# Fitting a nanobody to a glutaredoxin surface

Burying a nonpolar side chain is usually favorable, but burying a charge costs energy unless a partner replaces the water it loses. This site on the glutaredoxin of Sanguibacter gelidistatuariae poses both problems together: its helix and strands carry methionine, leucine and valine close beside aspartate and lysine.

Target sequence: MVGTSAQTNRGDHVTTPTAPALTVTVVTANACHHCHDAIDVLMKNALSYQIDVREVPSSCAEGRELIATHRPPMSPLVLINGEYFSSGRLPRKKLRDYLNAHATPVVVDSDLTPQAARHHG

Starting nanobody sequence: QVKLQESGGGLVQPGESLTLSCAVSVRLDSIFKVGWYRQAPGKQREMVASIIVSGSTEYLDSVKGRFTVSRDNTKNTVKLQMNSLKPEDTAIYYCNALQRRGGRLREYWGQGTQVTVSS

Modelled complex:
Amino acid sequence: MVGTSAQTNRGDHVTTPTAPALTVTVVTANACHHCHDAIDVLMKNALSYQIDVREVPSSCAEGRELIATHRPPMSPLVLINGEYFSSGRLPRKKLRDYLNAHATPVVVDSDLTPQAARHHG
Amino acid sequence: QVKLQESGGGLVQPGESLTLSCAVSVRLDSIFKVGWYRQAPGKQREMVASIIVSGSTEYLDSVKGRFTVSRDNTKNTVKLQMNSLKPEDTAIYYCNALQRRGGRLREYWGQGTQVTVSS
Repeated sequence: MVGTSAQTNRGDHVTTPTAPALTVTVVTANACHHCHDAIDVLMKNALSYQIDVREVPSSCAEGRELIATHRPPMSPLVLINGEYFSSGRLPRKKLRDYLNAHATPVVVDSDLTPQAARHHG
Repeated sequence: QVKLQESGGGLVQPGESLTLSCAVSVRLDSIFKVGWYRQAPGKQREMVASIIVSGSTEYLDSVKGRFTVSRDNTKNTVKLQMNSLKPEDTAIYYCNALQRRGGRLREYWGQGTQVTVSS
């Protein structure tokens, strides 16, 4: 068995550390024209870069605290590893440049054995 | 660990419709992206349609407006509705899934289902 017993980052679970994934927090609000766009762009980039996207409603305690701390002029507020990145429409070029400079690329493992075994067997 | 099984292929006339289904052996919410690819004889495999976990979809330009990809979480299947089929849509259609496991994406392929649109 290869040592790929990686676990999720869903709390304090004792797991093998993942590669240094960036946590991208999107603080959303009601009547947020750019929130869906930001989530879509980030989820698409999660195919190429090791980022964990968290959606946090501004109505919850964490969201209210983040809004109070960063005071973004527009929604959504986007933080990367807790640091302010943008608010309003997510700037795509700035994001790609940032991820290229700071994020670990995703490794795509093509599992040929299960499909190949069935197909060849 | 993820197994994909396509079904719904067949022989049809131009202009007709088919629905392909991809049965996924794990919960769909654990699958980051499901895609439909096709390969005609002598051609490279090409992406036809895909749907990511957020619900966003992508389509090959030549099938936009004719094909629709969707998820059925109750049946753990991803469907490809193919309308207005043309002879150039003739191919083996494959289901592809990307499962996120920490910092890795595990890629899985189905065995394929033949779609033939008679000329």

Numbering runs sequentially along each chain, without an antibody scheme. All structures and outcomes here are computed, and none has been tested experimentally. Each mutant is made from, and compared with, the parent, meaning the best design so far. Mutations are always in the nanobody, whose binding loops are CDR1, CDR2 and CDR3; target residues are identified as such.

## S54G and S56G

In CDR2, Ser54 hydrogen-bonds to target Asp40, while Ser56 grazes target Asp40 and Lys44. Under these two mutations, predicted affinity moves downward. The mutant cannot be placed reliably on the target. Glycine removes the hydroxyls and loosens the backbone, and either effect could be responsible.

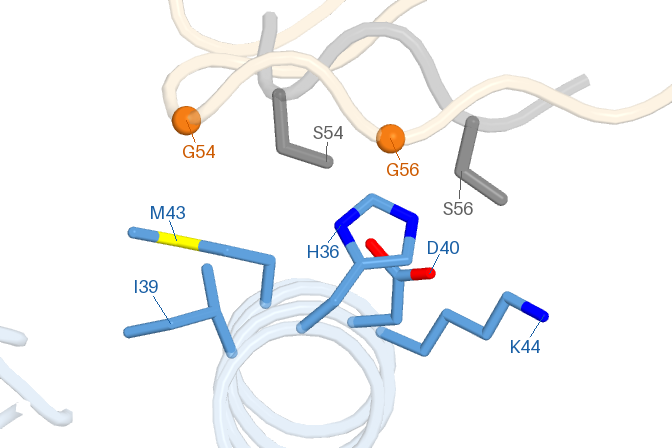
S54G and S56G near target Asp40 and Lys44, with old side chains gray, new ones orange and target residues blue. Here and below, any dashes link polar atoms that lie close in one sampled model; the description keeps to bonds found in a majority of the models.

## E107Y

Glu107 in CDR3 makes backbone hydrogen bonds with target Asp109 and Asp111, and also touches and hydrogen-bonds to target Ser110. For predicted binding, E107Y is severely detrimental. No dependable binding geometry emerges. A bulky ring may be hard to accommodate where the two backbones run so close.

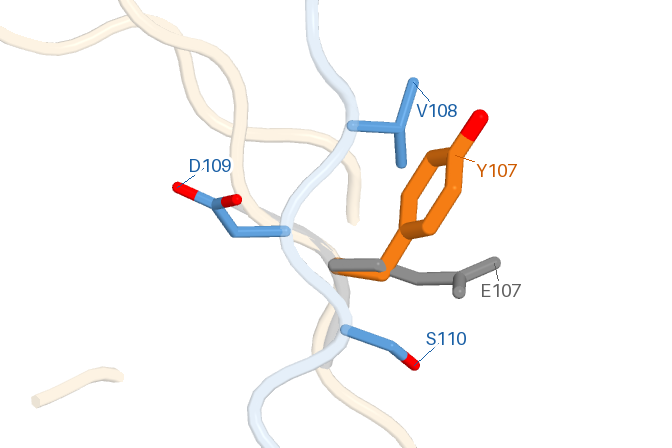
E107Y, overlaid on the parent's pose, beside target Val108, Asp109 and Ser110.

## T57R and G103P

Thr57 in CDR2 has no lasting target contact, and Gly103 in CDR3 only brushes target Gln50, Val106 and Val107. With this pair, predicted binding improves, and the mutant becomes the parent.

Arg57 also makes no lasting contact, but Pro103 rests against target Thr18 and Gln50. Nanobody Ile52 gains contact with target Lys44, and Ser54 with target Met43. Proline may help by stiffening the loop, although neither mutation is tested alone.

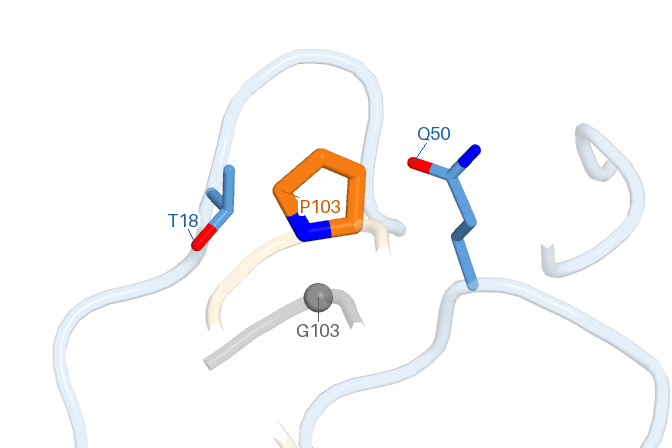
G103P with target Thr18 and Gln50.

## S56Y and L105R

Ser56 now hydrogen-bonds to target Lys44. Leu105 in CDR3 nestles against target Leu47, Val106 and Val108, while its backbone pairs with target Val107 and Asp109. Under S56Y and L105R, modelled affinity moves sharply downward. The mutant's placement is uncertain. A charge among nonpolar side chains is a plausible cause, but the larger residue at 56 may contribute.

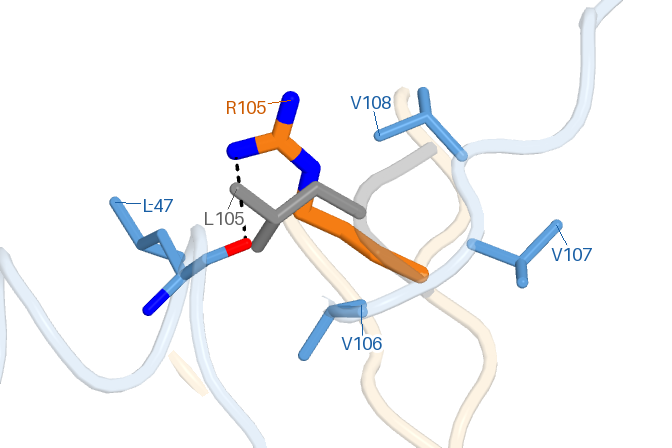
L105R among target Leu47, Val106, Val107 and Val108.

## R100L

Arg100 in CDR3 forms a salt bridge with target Asp52 and a hydrogen bond to the backbone of target Ile51. For binding to the target, R100L is predicted to be detrimental.

Leucine can make neither interaction and only skims target Ala46 and Val106. Nanobody Glu107 also loses its hydrogen bond to target Ser110. New contacts, from Leu98 to target Leu47 and from Pro103 to the target Val107 backbone, apparently cannot replace the polar anchor.

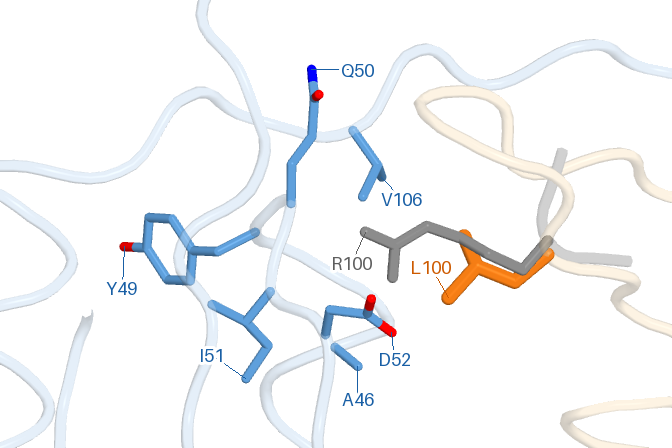
R100L near target Ala46, Ile51, Asp52 and Val106.

## L105R

Here Leu105, with its contacts to target Leu47, Val106 and Val108, is mutated alone. Relative to the parent, computed binding deteriorates.

Arg105 keeps the backbone pairing and touches target Val108, but leaves target Leu47 and Val106. The nanobody shifts, gaining a salt bridge from Glu58 to target Lys44 while Lys33, Ile52 and Ser56 lose contacts with the helix. The patch appears to prefer a nonpolar partner. The loss is smaller than with S56Y included, suggesting that tyrosine adds its own cost.

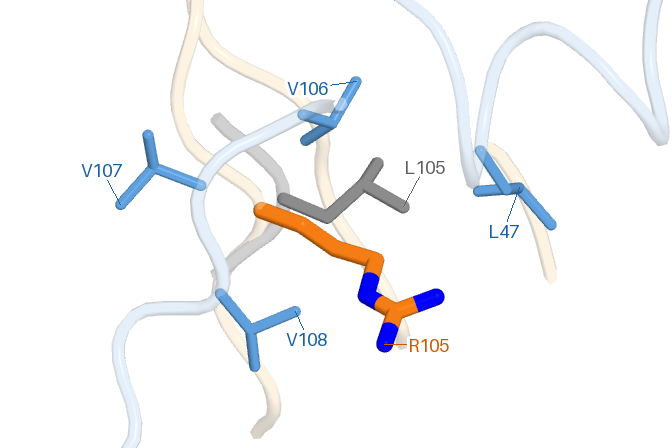
L105R beside target Leu47, Val106 and Val108.

## F32L

Phe32 in CDR1 lies against Met43, Ala46 and Leu47 of the target helix. Under F32L, predicted affinity moves strongly upward, and the mutation is carried forward.

Leu32 keeps target Ala46 and Leu47 but no longer reaches Met43. In CDR3, Leu98 now meets target Leu47, Arg100 meets target Gln50, and Pro103 forms a backbone hydrogen bond with target Val107. Ile52 and Glu107 give up contacts with target Met43 and Ser110, respectively. Removing the ring probably lets neighboring residues settle more closely.

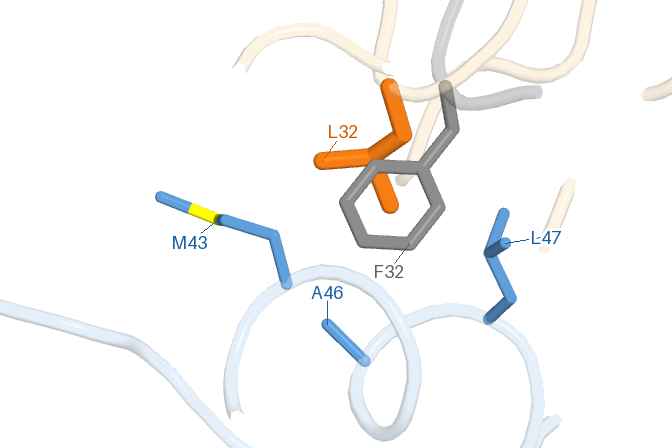
F32L against target Met43, Ala46 and Leu47.

## P103I and R104P

Pro103 bonds to the backbone of target Val107. Its CDR3 neighbor Arg104 touches target Val107 and Asp109, forming a salt bridge with the latter. For modelled binding, this pair is detrimental.

Ile103 touches target Thr18 without the backbone bond, and Pro104 retains only contact with target Asp109. The nanobody shifts, and Arg100 loses its salt bridge to target Asp52. Moving the proline along by one position may bend the loop unfavorably.

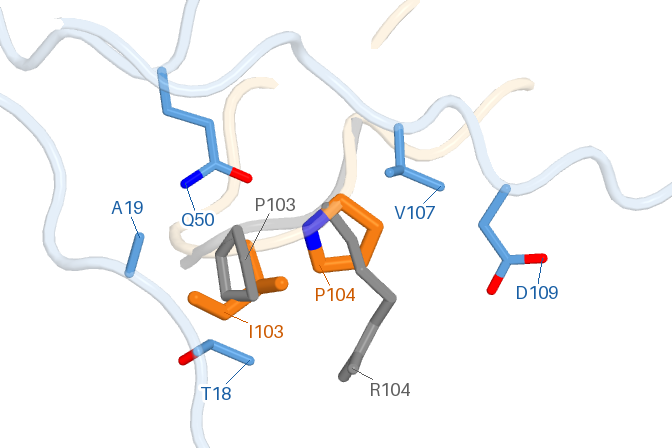
P103I and R104P near target Thr18, Val107 and Asp109.

## L32T and S56K

Leu32 touches target Ala46 and Leu47, and Ser56 hydrogen-bonds to target Lys44. With both mutated, predicted binding persists essentially unchanged, so the parent stays.

Thr32 touches only target Leu47, and Lys56 lies against target Asp40. Nanobody Glu58 bridges to target Lys44, while Arg100 adds hydrogen bonds to the backbones of target Ala46 and Tyr49. These gains may offset the lost contacts.

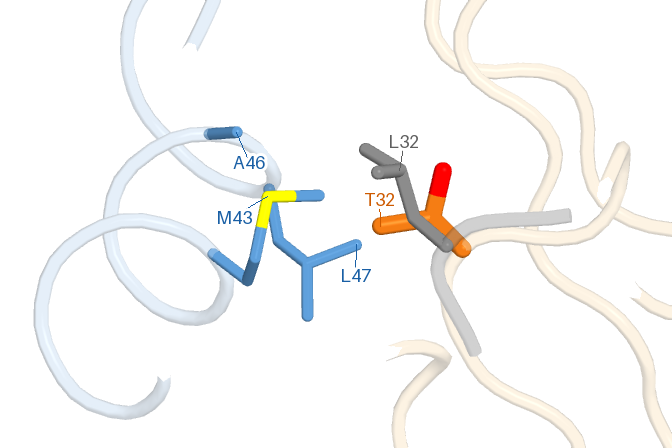
L32T beside target Met43, Ala46 and Leu47.

## I52S and S54P

In CDR2, Ile52 leans on target Lys44. Ser54 fits against target Ile39, Asp40 and Met43, hydrogen-bonding to the aspartate. Under I52S and S54P, computed affinity moves far downward.

Ser52 makes only glancing contacts. Pro54 still touches target Ile39 and Asp40 but cannot donate a hydrogen bond, and both it and nanobody Val53 lose target Met43. Lost nonpolar surface and the missing hydroxyl may both matter.

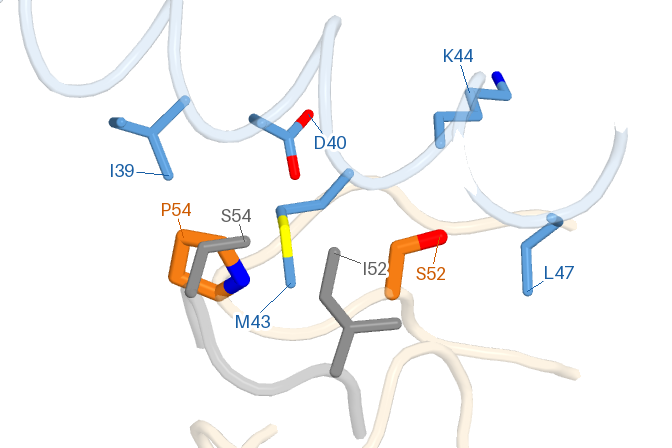
I52S and S54P facing target Ile39, Asp40, Met43 and Lys44.

## S54R and R100K

Ser54 bonds to target Asp40, while Arg100 engages target Gln50, Ile51 and Asp52. For predicted binding, these mutations are highly detrimental.

Lys100 preserves the salt bridge and the hydrogen bond, though not the contact with target Gln50. Arg54 touches only target Met43, and the nanobody shifts, pulling Val53 off that methionine and Leu98 off target Leu47. Arginine may be too large for position 54 despite the nearby negative charge, but the lysine's share is unresolved.

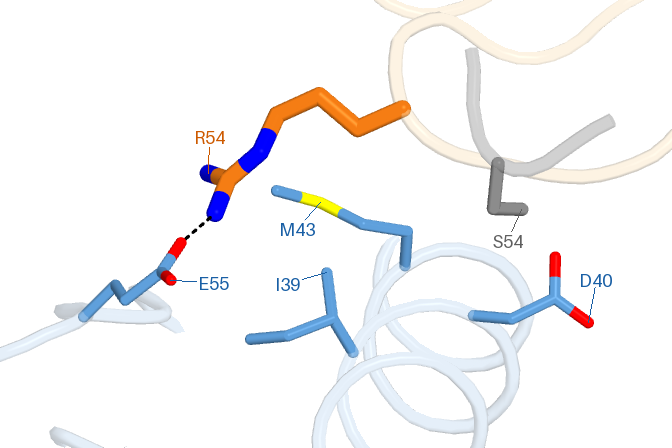
S54R near target Ile39, Asp40 and Met43.

## R100F and E107H

Arg100 holds target Ile51 and Asp52, and Glu107 pairs with the backbone of target Asp109 and Asp111. With these mutations, modelled binding deteriorates greatly. No reliable complex is obtained. Phenylalanine, like leucine, cannot supply the salt bridge, and histidine again puts a ring at 107, so both are suspect.

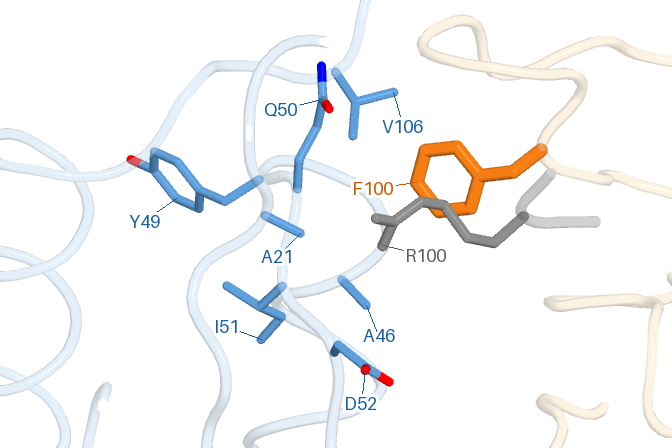
R100F near target Gln50, Ile51 and Asp52.

## S54D and S56Y

Ser54 and Ser56 hydrogen-bond to target Asp40 and Lys44, respectively. Under S54D and S56Y, predicted affinity moves steeply downward.

Asp54 brings its negative charge close to target Asp40, and Tyr56 touches target Lys44 without a hydrogen bond. Repulsion is a likely contributor, although tyrosine may share the blame. Nanobody Glu58 bridges to target Lys44, as in several other weaker mutants, so that bridge is no guarantee of a better prediction.

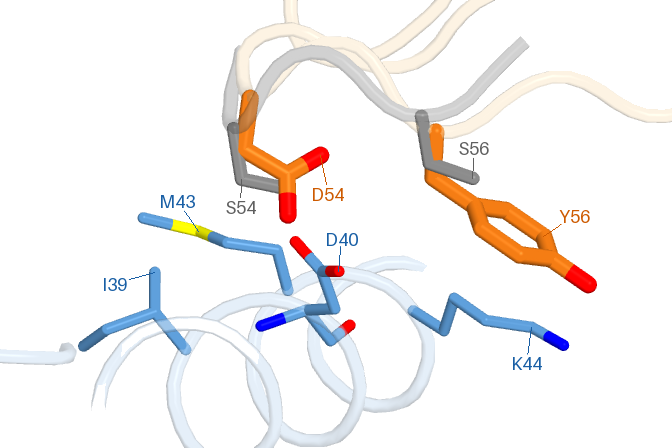
S54D and S56Y opposite target Asp40 and Lys44.

## I52D

Ile52 rests on the side chain of target Lys44. For binding to the target, I52D is predicted to be very detrimental. The mutant finds no well-defined position. Aspartate could in principle pair with lysine, but it removes nonpolar surface and adds negative charge near target Asp40, which may outweigh any attraction.

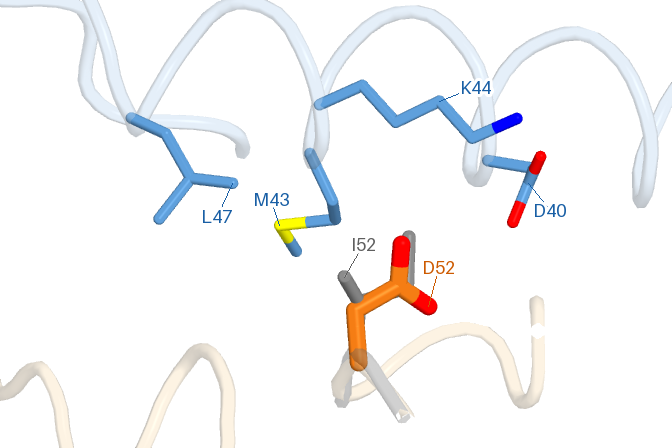
I52D, overlaid on the parent's pose, near target Asp40, Met43, Lys44 and Leu47.

## Y108R

Tyr108, at the end of CDR3, touches target Asp111. With Y108R, computed binding persists at about the same level, and the parent is retained. Arg108 touches the same aspartate without forming a salt bridge. Perhaps this edge of the interface is too exposed to water to distinguish them.

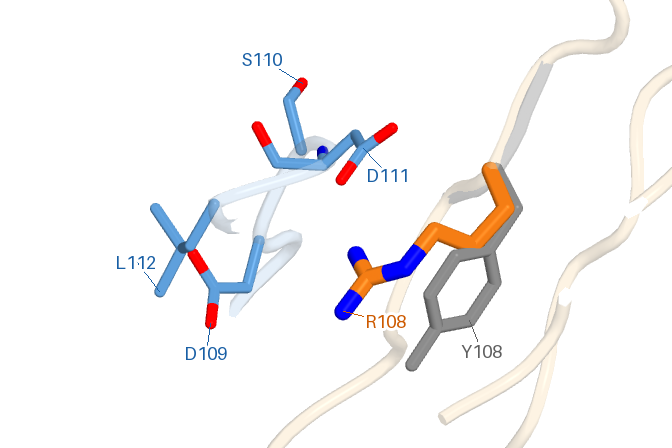
Y108R near target Ser110 and Asp111, with the parent overlaid on the mutant's pose.

## L32I

Leu32 sits against target Ala46 and Leu47. Under L32I, predicted affinity does not move appreciably, so leucine stays.

Ile32 keeps both contacts and also reaches target Met43, while Arg100 adds a hydrogen bond to the target Tyr49 backbone. Since phenylalanine also touches that methionine, leucine's advantage over it probably reflects size and shape more than avoidance of this contact.

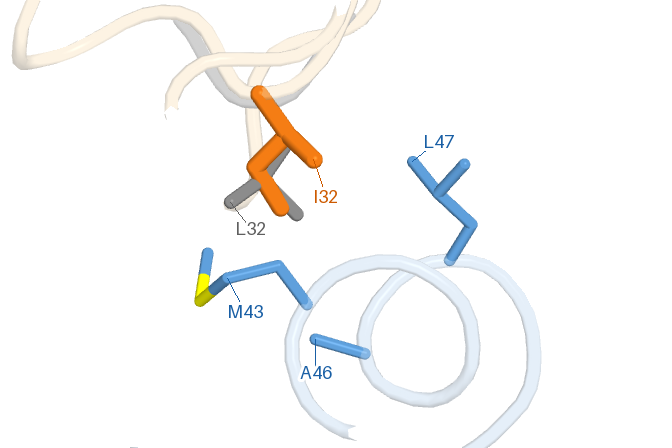
L32I against target Met43, Ala46 and Leu47.

## R106P and E107I

In CDR3, Arg106 only grazes target Asp109, while Glu107 pairs with the backbone of target Asp109 and Asp111. For predicted binding, this pair is severely detrimental. The binding geometry becomes uncertain. Proline restricts the backbone and lacks an amide hydrogen, so it may disturb the pairing, but losing glutamate could be equally important.

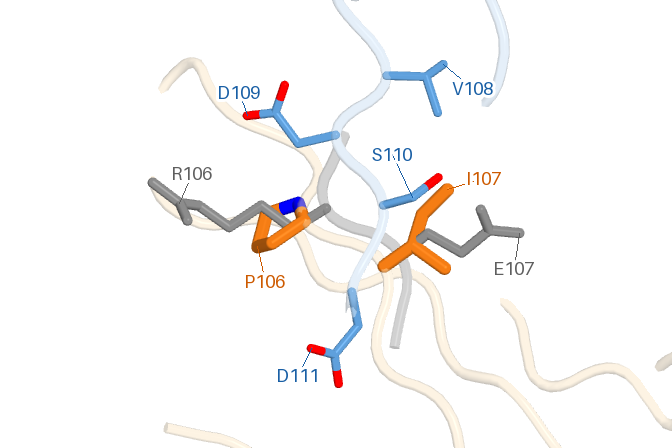
R106P and E107I, overlaid on the parent's pose, along target Val108 to Asp111.

## G55D and R104Y

Gly55 in CDR2 has no lasting target contact. Arg104 lies against target Val107 and forms a salt bridge with target Asp109. With G55D and R104Y, modelled binding improves, and both are kept.

Asp55 makes no lasting contact either. Tyr104 covers target Val107 and Asp109, so the salt bridge appears dispensable. A broad ring may suit this surface, though the gain cannot be assigned to either mutation alone.

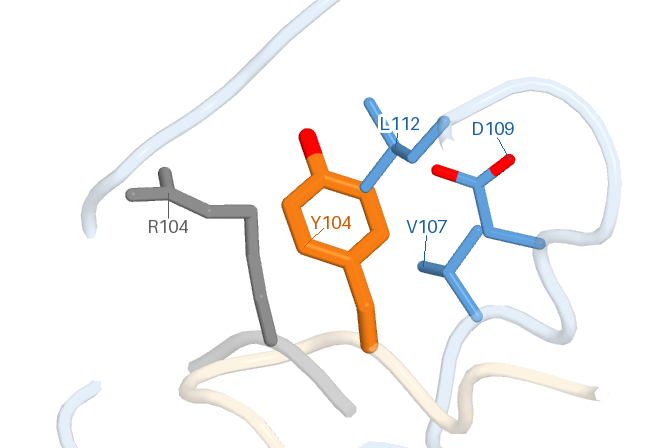
R104Y with target Val107, Asp109 and Leu112.

## The resulting design

The best design carries F32L, G55D, T57R, G103P and R104Y. It is predicted to bind far better than the starting nanobody, with a confidently modelled interface.

Final sequence: QVKLQESGGGLVQPGESLTLSCAVSVRLDSILKVGWYRQAPGKQREMVASIIVSDSREYLDSVKGRFTVSRDNTKNTVKLQMNSLKPEDTAIYYCNALQRRGPYLREYWGQGTQVTVSS

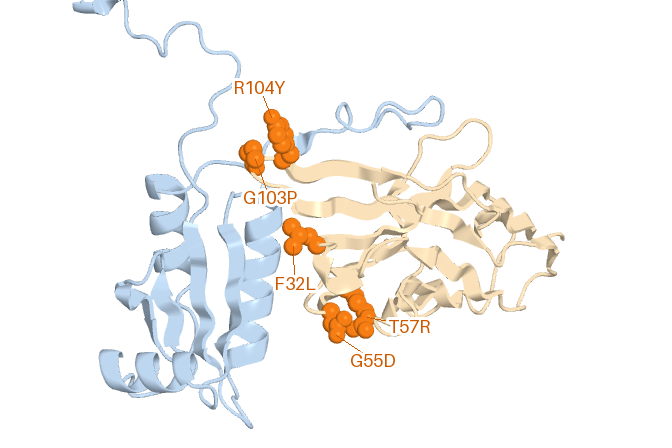
The final complex, with the target pale blue, the nanobody pale orange and mutated side chains as orange spheres.

## What this target wants from a binder

The predictions favor nonpolar side chains around target Leu47: leucine or isoleucine at 32 in preference to phenylalanine, with leucine at 98 and 105. Along the helix they favor Ile52 against target Lys44, Val53 against target Met43, and a small hydrogen-bonding serine at 54, which meets target Asp40 and His36. Ser56 bonds to target Lys44, though lysine is tolerated there alongside L32T.

In CDR3, they favor Arg100 for target Ile51 and Asp52, and backbone pairing from Pro103 and Leu105 to target Val107 and Asp109, with Tyr104 lying across those residues. Glu107 is worth keeping because every mutant that replaces it fares much worse, although it has no steady contact in the final model. Position 108 accepts tyrosine or arginine.

The predictions argue against aspartate at 52, arginine at 105, a nonpolar residue at 100 and tyrosine at 107. On evidence from paired mutations only, they also discourage replacing Ser54, placing tyrosine at 56, or putting proline at 104 or 106.